A protein surface that mixes greasy side chains with charges and exposed backbone poses an awkward problem: a binder has to cover the nonpolar parts without stripping water from polar groups and leaving them unpaired. This site on a BolA-like protein from rosids is such a surface, with helices carrying aliphatic, aromatic and charged residues beside a short strand.

Target sequence: MASRAAIAMLSRAQRIKSNLQSALEASLLEIEDVSHQHASHAAVRASGSDGETHFNVKIVSTKFEGKSLVNRHRMVYDALADELQSGLHALSIVAKTPQEIAKK

Starting design, a 77-residue minibinder: DEEEELKELIDYLLFLAYRIERAEEEGEDEEVIEELFEEFEEYFVIFMELVKENGPEDELVKELREEFMEFLLRRFR

A model of the two together, with the target as the first chain:
């Protein structure tokens, strides 16, 4: 497990990756910052936090076995609760098991 | 791109549901919780319209519609 001090110096994208790997033991984890695609909307809202607010997350984990889409989303949100309270506004989540990825 | 639009709506509704549950747990002002429910209802109407236009529902969409409806109805208890 990475030290708390090292995690605190990471970008949000790196913290999301660390948190999801730790909580969900991901075998595949792809994180894309897409905040730039939503910048015009953020400007309309006039928020003070306009960077690192929107991410696409693709995560593959055996912990999703037997879990519904709703439960998989909740598992991701629980792992990222601190980020959601500190500026993460939205996630687009693709949460799969290794078997689901291999089947395709 | 209707599939991507539907996915975005589902993701956002799930996010709002999570936000509301956290707000209730943390004892936030009723006005904040009310605003979140109003936004959830607005997006749920859009979700229902999009689902209606796509014809037969698959099992995942049926489950989500029922869970979102049940979540929204909690507001009136």
């Amino acid at each position: 497990m990475a030290s708390r001090a090292a995690i605190a110096m990471l970008s949000r994208a790196q913290r999301i990756k660390s948190n999801l790997q730790s909580a969900l033991e991901a075998s595949l984890l792809e994180i894309e910052d897409v905040s730039h695609q939503h910048a015009s909307h953020a400007a309309v809202r006039a928020s003070g936090s306009d960077g690192e607010t929107h991410f696409n997350v693709k995560i593959v984990s055996t912990k999703f076995e037997g879990k519904s889409l709703v439960n998989r989303h909740r598992m991701v949100y629980d792992a990222l609760a601190d980020e959601l309270q500190s500026g993460l506004h939205a996630l687009s989540i693709v949460a799969k098991t290794p078997q689901e990825i291999a089947k395709k | 791109d209707e599939e991507e639009e539907l996915k975005e709506l589902i993701d956002y509704l799930l996010f709002l549901a999570y936000r509301i549950e956290r707000a209730e747990e943390e004892g936030e002002d009723e006005e904040v919780i009310e605003e979140l429910f109003e936004e959830f209802e607005e997006y749920f109407v859009i979700f229902m319209e999009l689902v209606k236009e796509n014809g037969p529902e698959d099992e995942l969409v049926k489950e989500l519609r029922e869970e979102f409806m049940e979540f929204l109805l909690r507001r009136f208890r």

All the structures and outcomes here are computed predictions, and none has been measured.

The binder's first helix supplies most of the starting interface. Its Lys7 hydrogen-bonds to the backbone of target Ile93, and its Asp11 to target His73, Ser92 and Tyr77. Binder Leu14, Phe15 and Tyr18 lie against the target's helices, while binder Glu21 pairs with target Arg74. From the binder's third helix, Leu60 and Leu64 rest on target Leu69. Each variant is built on, and compared with, the best sequence so far, called the working design.

The first variant, p.Leu14Ile, changes a leucine that sits against target Val70 and His73. It ranks higher and becomes the working design. Isoleucine keeps both contacts and adds target Leu69, although binder Asp11 loses its hydrogen bond to target Ser92. Branching closer to the backbone may fit this patch better.

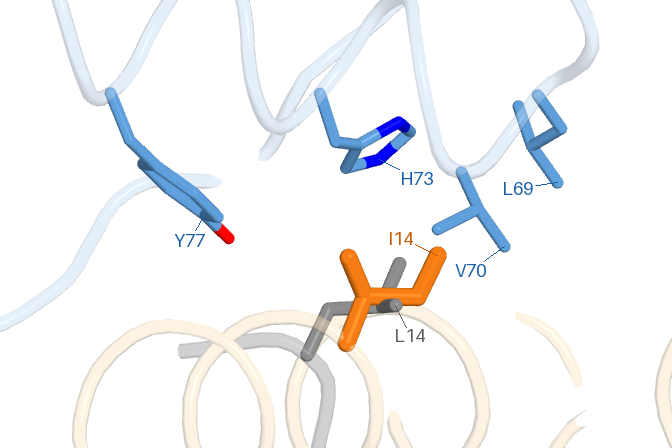
Binder p.Leu14Ile, with the old side chain in gray, the new one in orange, and target Leu69, Val70, His73 and Tyr77 in blue. Dashes in these pictures mark polar contacts in a single prediction; some don't hold up in repeat predictions, and the text doesn't count them.

In p.Tyr18Phe + p.Glu21Asn, the tyrosine being replaced touches target Tyr77 and hydrogen-bonds to Asp78, and the glutamate forms the salt bridge to target Arg74. Predicted affinity falls sharply, and no reliable bound arrangement emerges. Removing both a hydroxyl and a charge probably costs two polar links, but their shares cannot be separated.

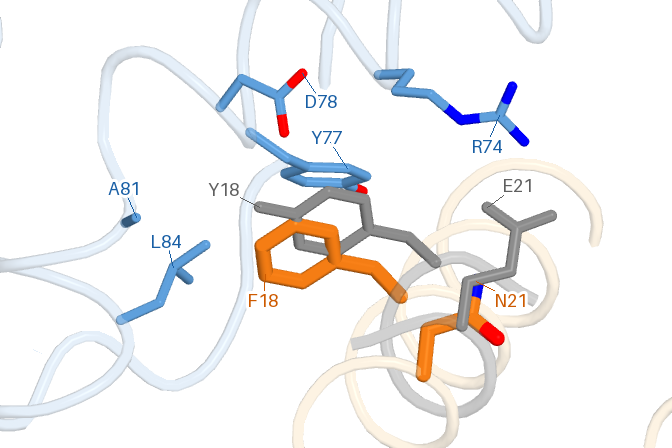
Mutations p.Tyr18Phe + p.Glu21Asn beside target Arg74, Tyr77 and Asp78.

The variant p.Ile14Ala + p.Glu26Pro trims the isoleucine lying on target Leu69, Val70 and His73, and replaces a first-helix glutamate that grazes target Gln85. It ranks about level, and the working design stays. Ala14 reaches only target His73, and Pro26 has no stable partner. Meanwhile, binder Glu67 gains a hydrogen bond to target Ser68 and binder Phe68 meets target Val70, perhaps compensating for the lost packing.

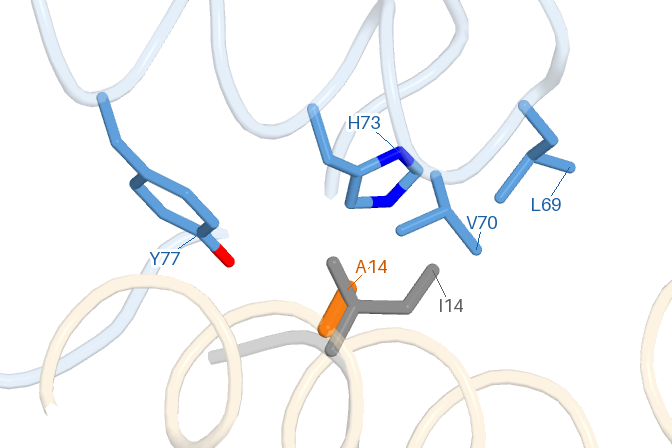
Mutation p.Ile14Ala with target Leu69, Val70 and His73.

With p.Asp11Ile + p.Phe15Tyr, the binder gives up an aspartate hydrogen-bonded to target His73 and a phenylalanine nestled against target Tyr77 and Leu84. The pair is predicted to destabilize the complex severely, leaving no dependable placement. Isoleucine's side chain cannot hydrogen-bond, and tyrosine brings a hydroxyl into a greasy contact, so either could be responsible.

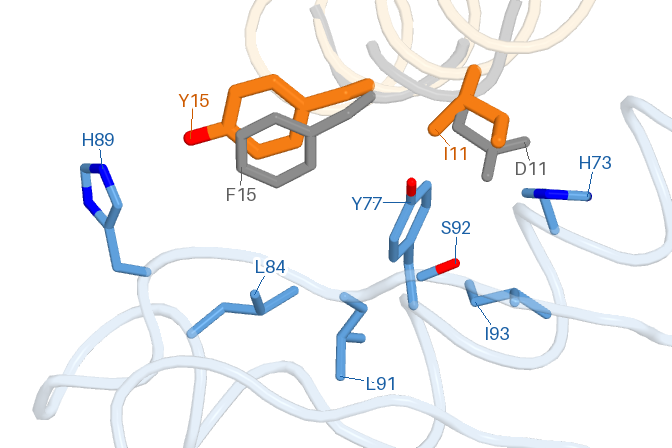
Mutations p.Asp11Ile + p.Phe15Tyr near target His73, Tyr77, Leu84 and Ser92.

Next, p.Tyr18Asn + p.Glu67Thr alters the tyrosine that engages target Tyr77 and Asp78, along with a third-helix glutamate leaning on target Val70. This variant ranks far lower, and its contacts cannot be assigned with confidence. Asparagine is probably too short to stand in for the ring, though the threonine may contribute.

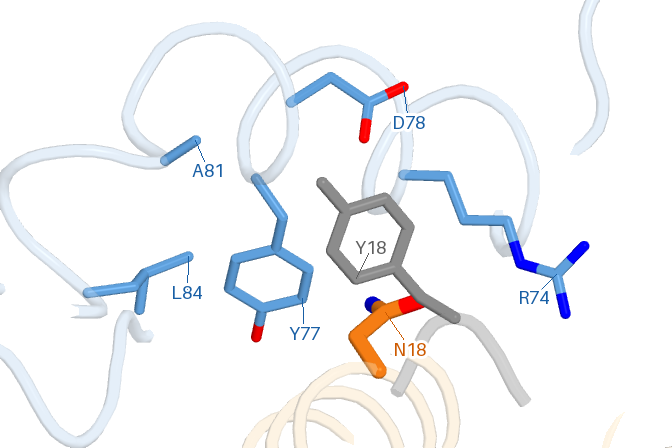
Mutation p.Tyr18Asn with target Tyr77, Asp78, Ala81 and Leu84.

The combination p.Ile14Val + p.Glu21Leu shortens the side chain on target Leu69, Val70 and His73 and removes the charged partner of target Arg74. Predicted affinity drops steeply, with no convincing complex. Since alanine is tolerated at binder position 14 in another pairing, suspicion falls more on placing leucine beside the arginine.

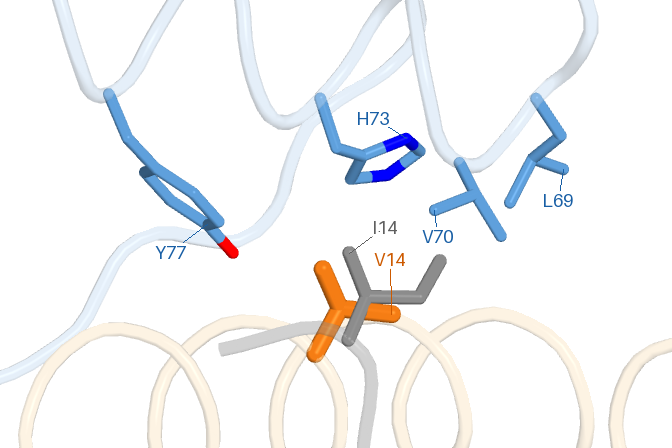
Mutation p.Ile14Val against target Leu69, Val70 and His73.

On its own, p.Asp11Gln swaps the aspartate bonded to target His73 for a longer, neutral amide. It is predicted to diminish binding. Gln11 touches target His73 and Ser92 and hydrogen-bonds to the Ile93 backbone, while binder Lys7 loses its bonds to target Ser92 and Ile93. The glutamine seems to displace its own neighbor from the strand.

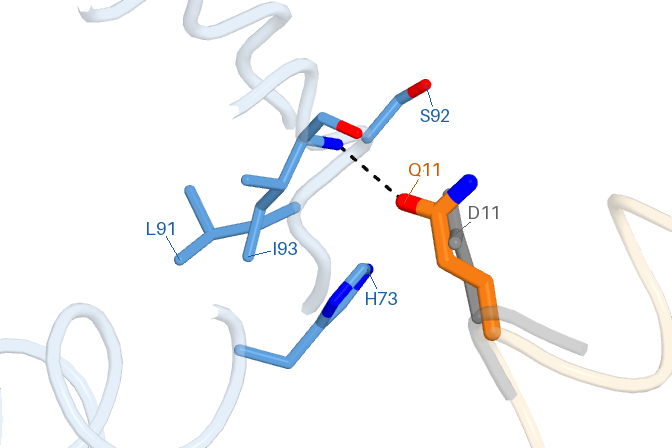
Mutation p.Asp11Gln beside target His73, Ser92 and Ile93.

The mutation p.Tyr18His puts a smaller ring where tyrosine meets target Tyr77 and Asp78. The variant ranks far lower and cannot be positioned reliably. Histidine is aromatic and can hydrogen-bond, but it may lack the reach and nonpolar area to serve both partners.

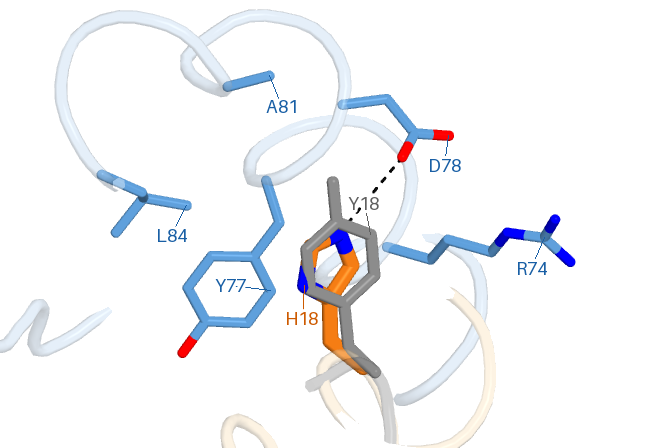
Mutation p.Tyr18His near target Tyr77, Asp78 and Ala81.

In p.Ile14Gln, an amide replaces the hydrocarbon touching target Leu69, Val70 and His73. A large fall in predicted affinity follows, and the binding geometry becomes uncertain. The likely cost is burying a polar group on a largely nonpolar patch.

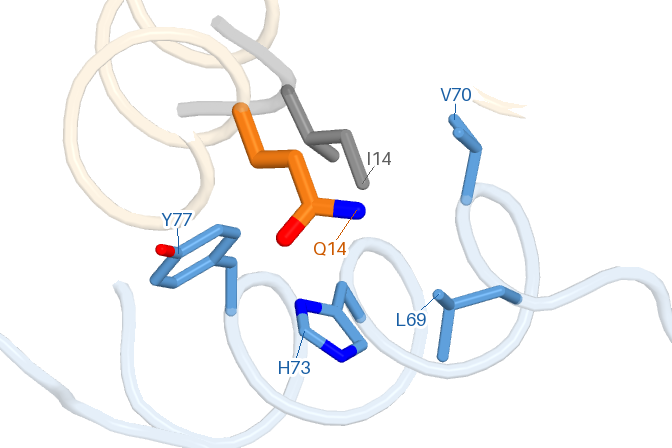
Mutation p.Ile14Gln with target Leu69, Val70 and His73.

The variant p.Asp11Met exchanges the hydrogen-bond partner of target His73 for a flexible, nonpolar chain. It is predicted to destabilize the complex greatly, and no trustworthy structure results. Methionine presumably covers polar groups on the histidine and nearby strand without satisfying them.

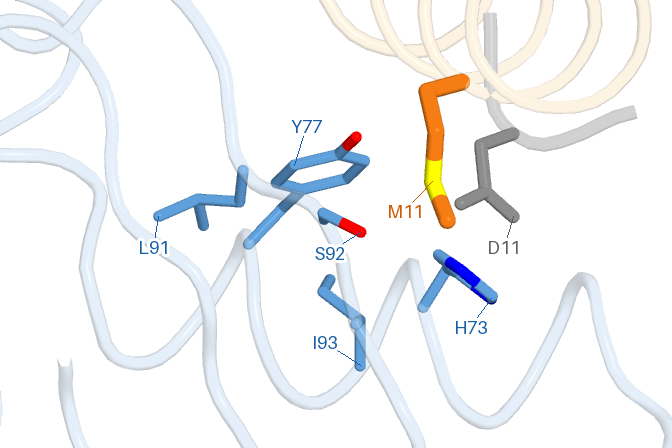
Mutation p.Asp11Met among target His73, Tyr77, Ser92 and Ile93.

Two first-helix residues change in p.Ile10Thr + p.Glu26Gln, where the originals only brush target Leu69 and Gln85, respectively. Predicted affinity is essentially unchanged, and neither mutation is kept. The replacements make the same glancing contacts. Binder Asp11 loses its bond to target His73 and binder Ile14 slips off target Leu69, so the contacts do not readily explain the tie.

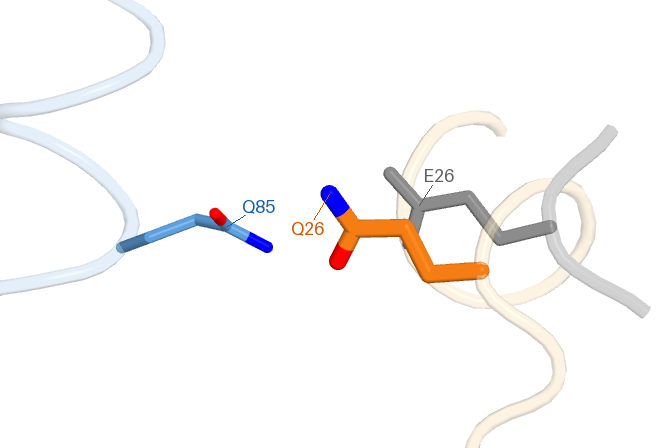
Mutation p.Glu26Gln beside target Gln85.

With p.Lys7Phe + p.Ile14Trp, aromatic rings replace the lysine bonded to target Ser92 and Ile93 and the isoleucine on target Leu69, Val70 and His73. The result ranks far lower, with no settled way of binding. Phenylalanine cannot supply the lysine's hydrogen bonds and tryptophan may crowd the helix, but neither effect is isolated.

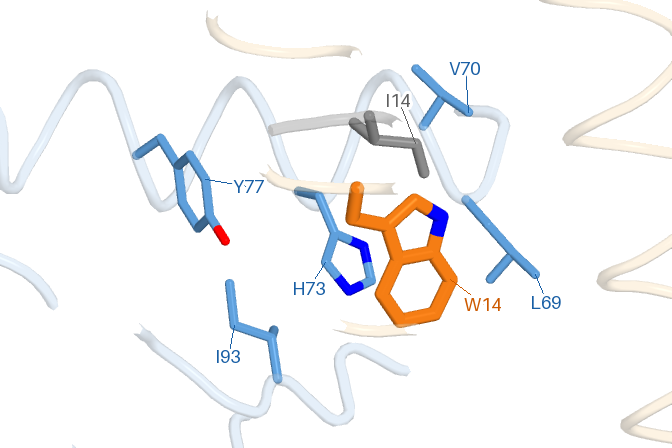
Mutation p.Ile14Trp near target Leu69, Val70, His73 and Tyr77.

The pair p.Phe15Gln + p.Glu67Arg changes the ring on target Tyr77 and Leu84 and reverses the charge of the residue on target Val70. It is predicted to diminish binding drastically, leaving the interface unresolved. Lost nonpolar packing at binder position 15 is a plausible cause, although the arginine could also matter.

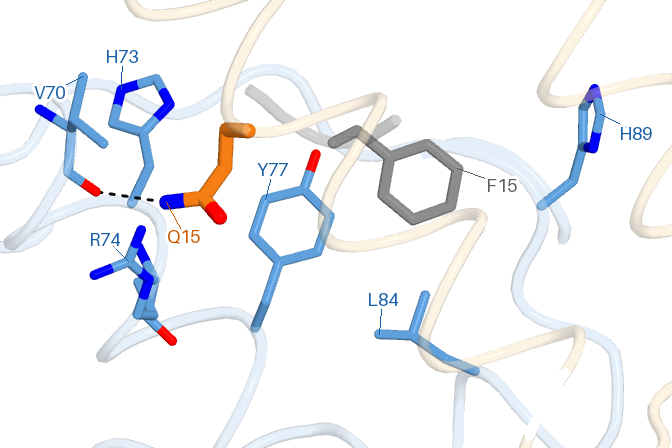
Mutation p.Phe15Gln with target Tyr77, Leu84 and His89.

In p.Asp11Arg, a long positive side chain takes over from the short acid bonded to target His73. Predicted affinity falls a long way, and no credible complex is found. Arginine may be too bulky here, and its charge could repel binder Lys7, one helical turn away.

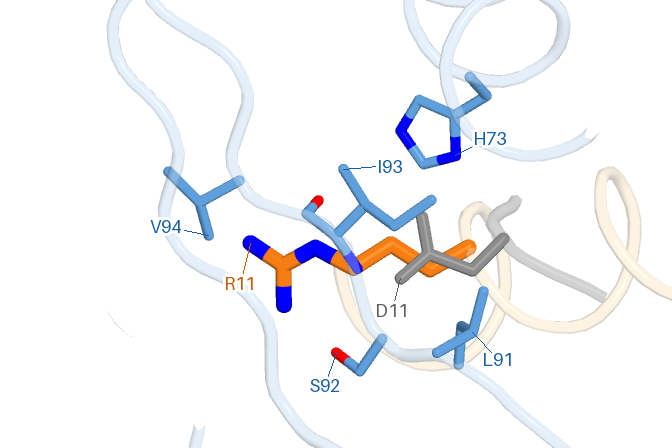
Mutation p.Asp11Arg beside target His73, Ser92, Ile93 and Val94.

The variant p.Ile10Val + p.Asp11Asn shortens the residue skimming target Leu69 and neutralizes the one bonded to target His73. It ranks lower. Val10 remains marginal, while Asn11 contacts target His73, Ser92 and Ile93 and bonds to the Ile93 backbone. Binder Lys7 again loses its hold on the strand, an echo of the glutamine variant that points to the amide as the likelier cause.

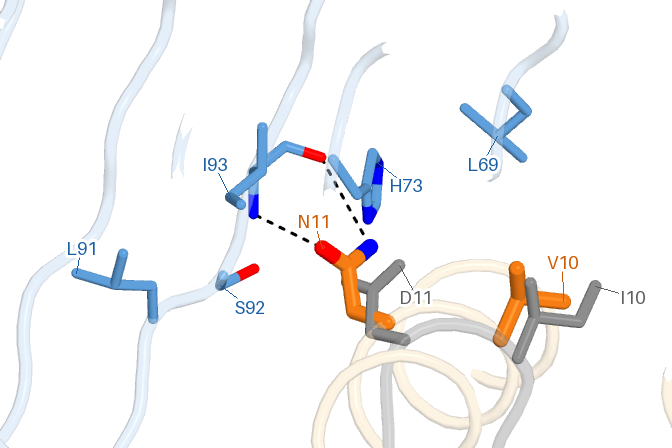
Mutations p.Ile10Val + p.Asp11Asn with target Leu69, His73, Ser92 and Ile93.

The mutation p.Glu21Arg reverses the binder's charge in the salt bridge with target Arg74. It is predicted to destabilize the complex. Arg21 finds no lasting contact, and binder Glu67 comes away from target Val70. Trading an attraction for two neighboring positive charges probably accounts for the decline.

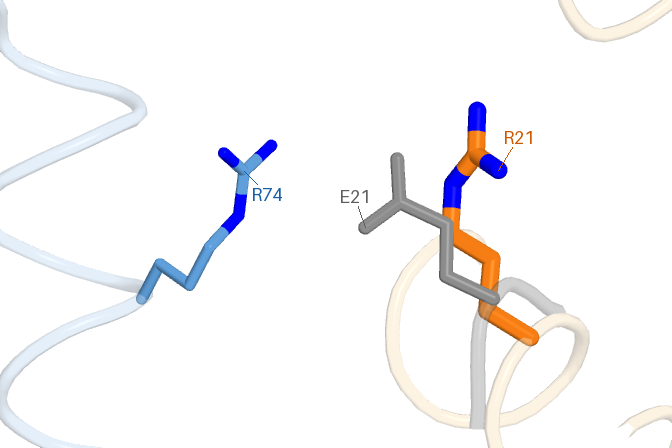
Mutation p.Glu21Arg near target Arg74.

In p.Phe15Leu + p.Tyr18Trp, the residue on target Tyr77 and Leu84 shrinks, while the one engaging target Tyr77 and Asp78 grows. Predicted affinity rises sharply, and both mutations enter the working design. Leu15 keeps the old partners and adds target Ala90. Trp18 spans target Tyr77, Ala81 and Leu84 and still hydrogen-bonds to Asp78. Binder Asp11, Tyr12 and Ile14 gain packing against target His73, Ala90 and Tyr77, respectively, though binder Ile14 and Leu64 leave target Leu69. The indole likely offers more surface while retaining a hydrogen-bond donor, and leucine may make room for it, but the credit belongs to the pair.

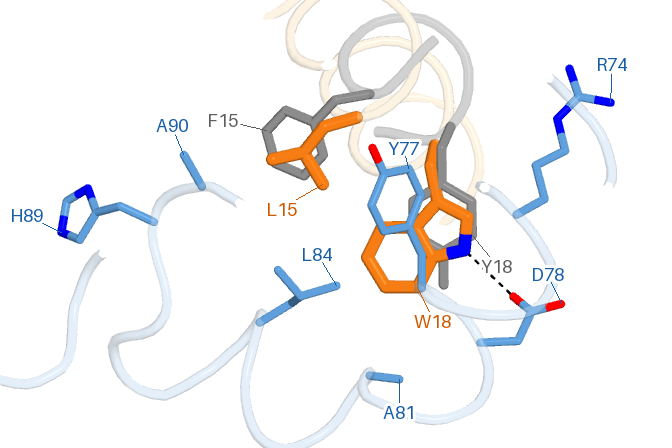
Mutations p.Phe15Leu + p.Tyr18Trp among target Tyr77, Asp78, Ala81, Leu84 and Ala90.

The best design overall carries p.Leu14Ile + p.Phe15Leu + p.Tyr18Trp. It ranks far higher than the start, and its interface is predicted with confidence.

Final sequence: DEEEELKELIDYLILLAWRIERAEEEGEDEEVIEELFEEFEEYFVIFMELVKENGPEDELVKELREEFMEFLLRRFR

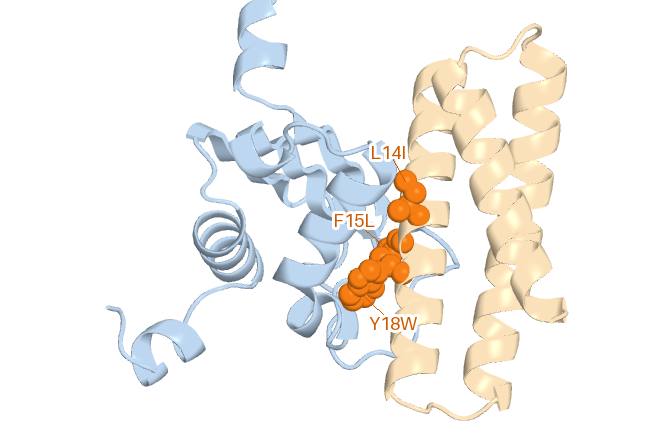
The whole final complex, with the target in pale blue, the binder in pale orange, and the side chains from p.Leu14Ile + p.Phe15Leu + p.Tyr18Trp as orange spheres.

For this target, the predictions favor a helix with a nonpolar center and polar anchors on either side. At the center, binder position 14 suits a modest aliphatic residue such as isoleucine, facing target Val70, His73 and Tyr77. Leucine at 15 together with tryptophan at 18 covers the patch around target Tyr77 and Leu84 while donating a hydrogen bond to Asp78.

The favored anchors are binder Lys7 at the target's strand, binder Asp11 at target His73, and binder Glu21 opposite target Arg74. In the final model, binder Arg19 also bonds to the backbone of target Leu84, Leu88 and His89, though no variant tests it. Binder positions 10 and 26 appear more forgiving. The predictions argue against replacing the binder's Asp11, even with a similar amide, putting glutamine at 14, shrinking the ring at 18, or placing a positive charge at 21.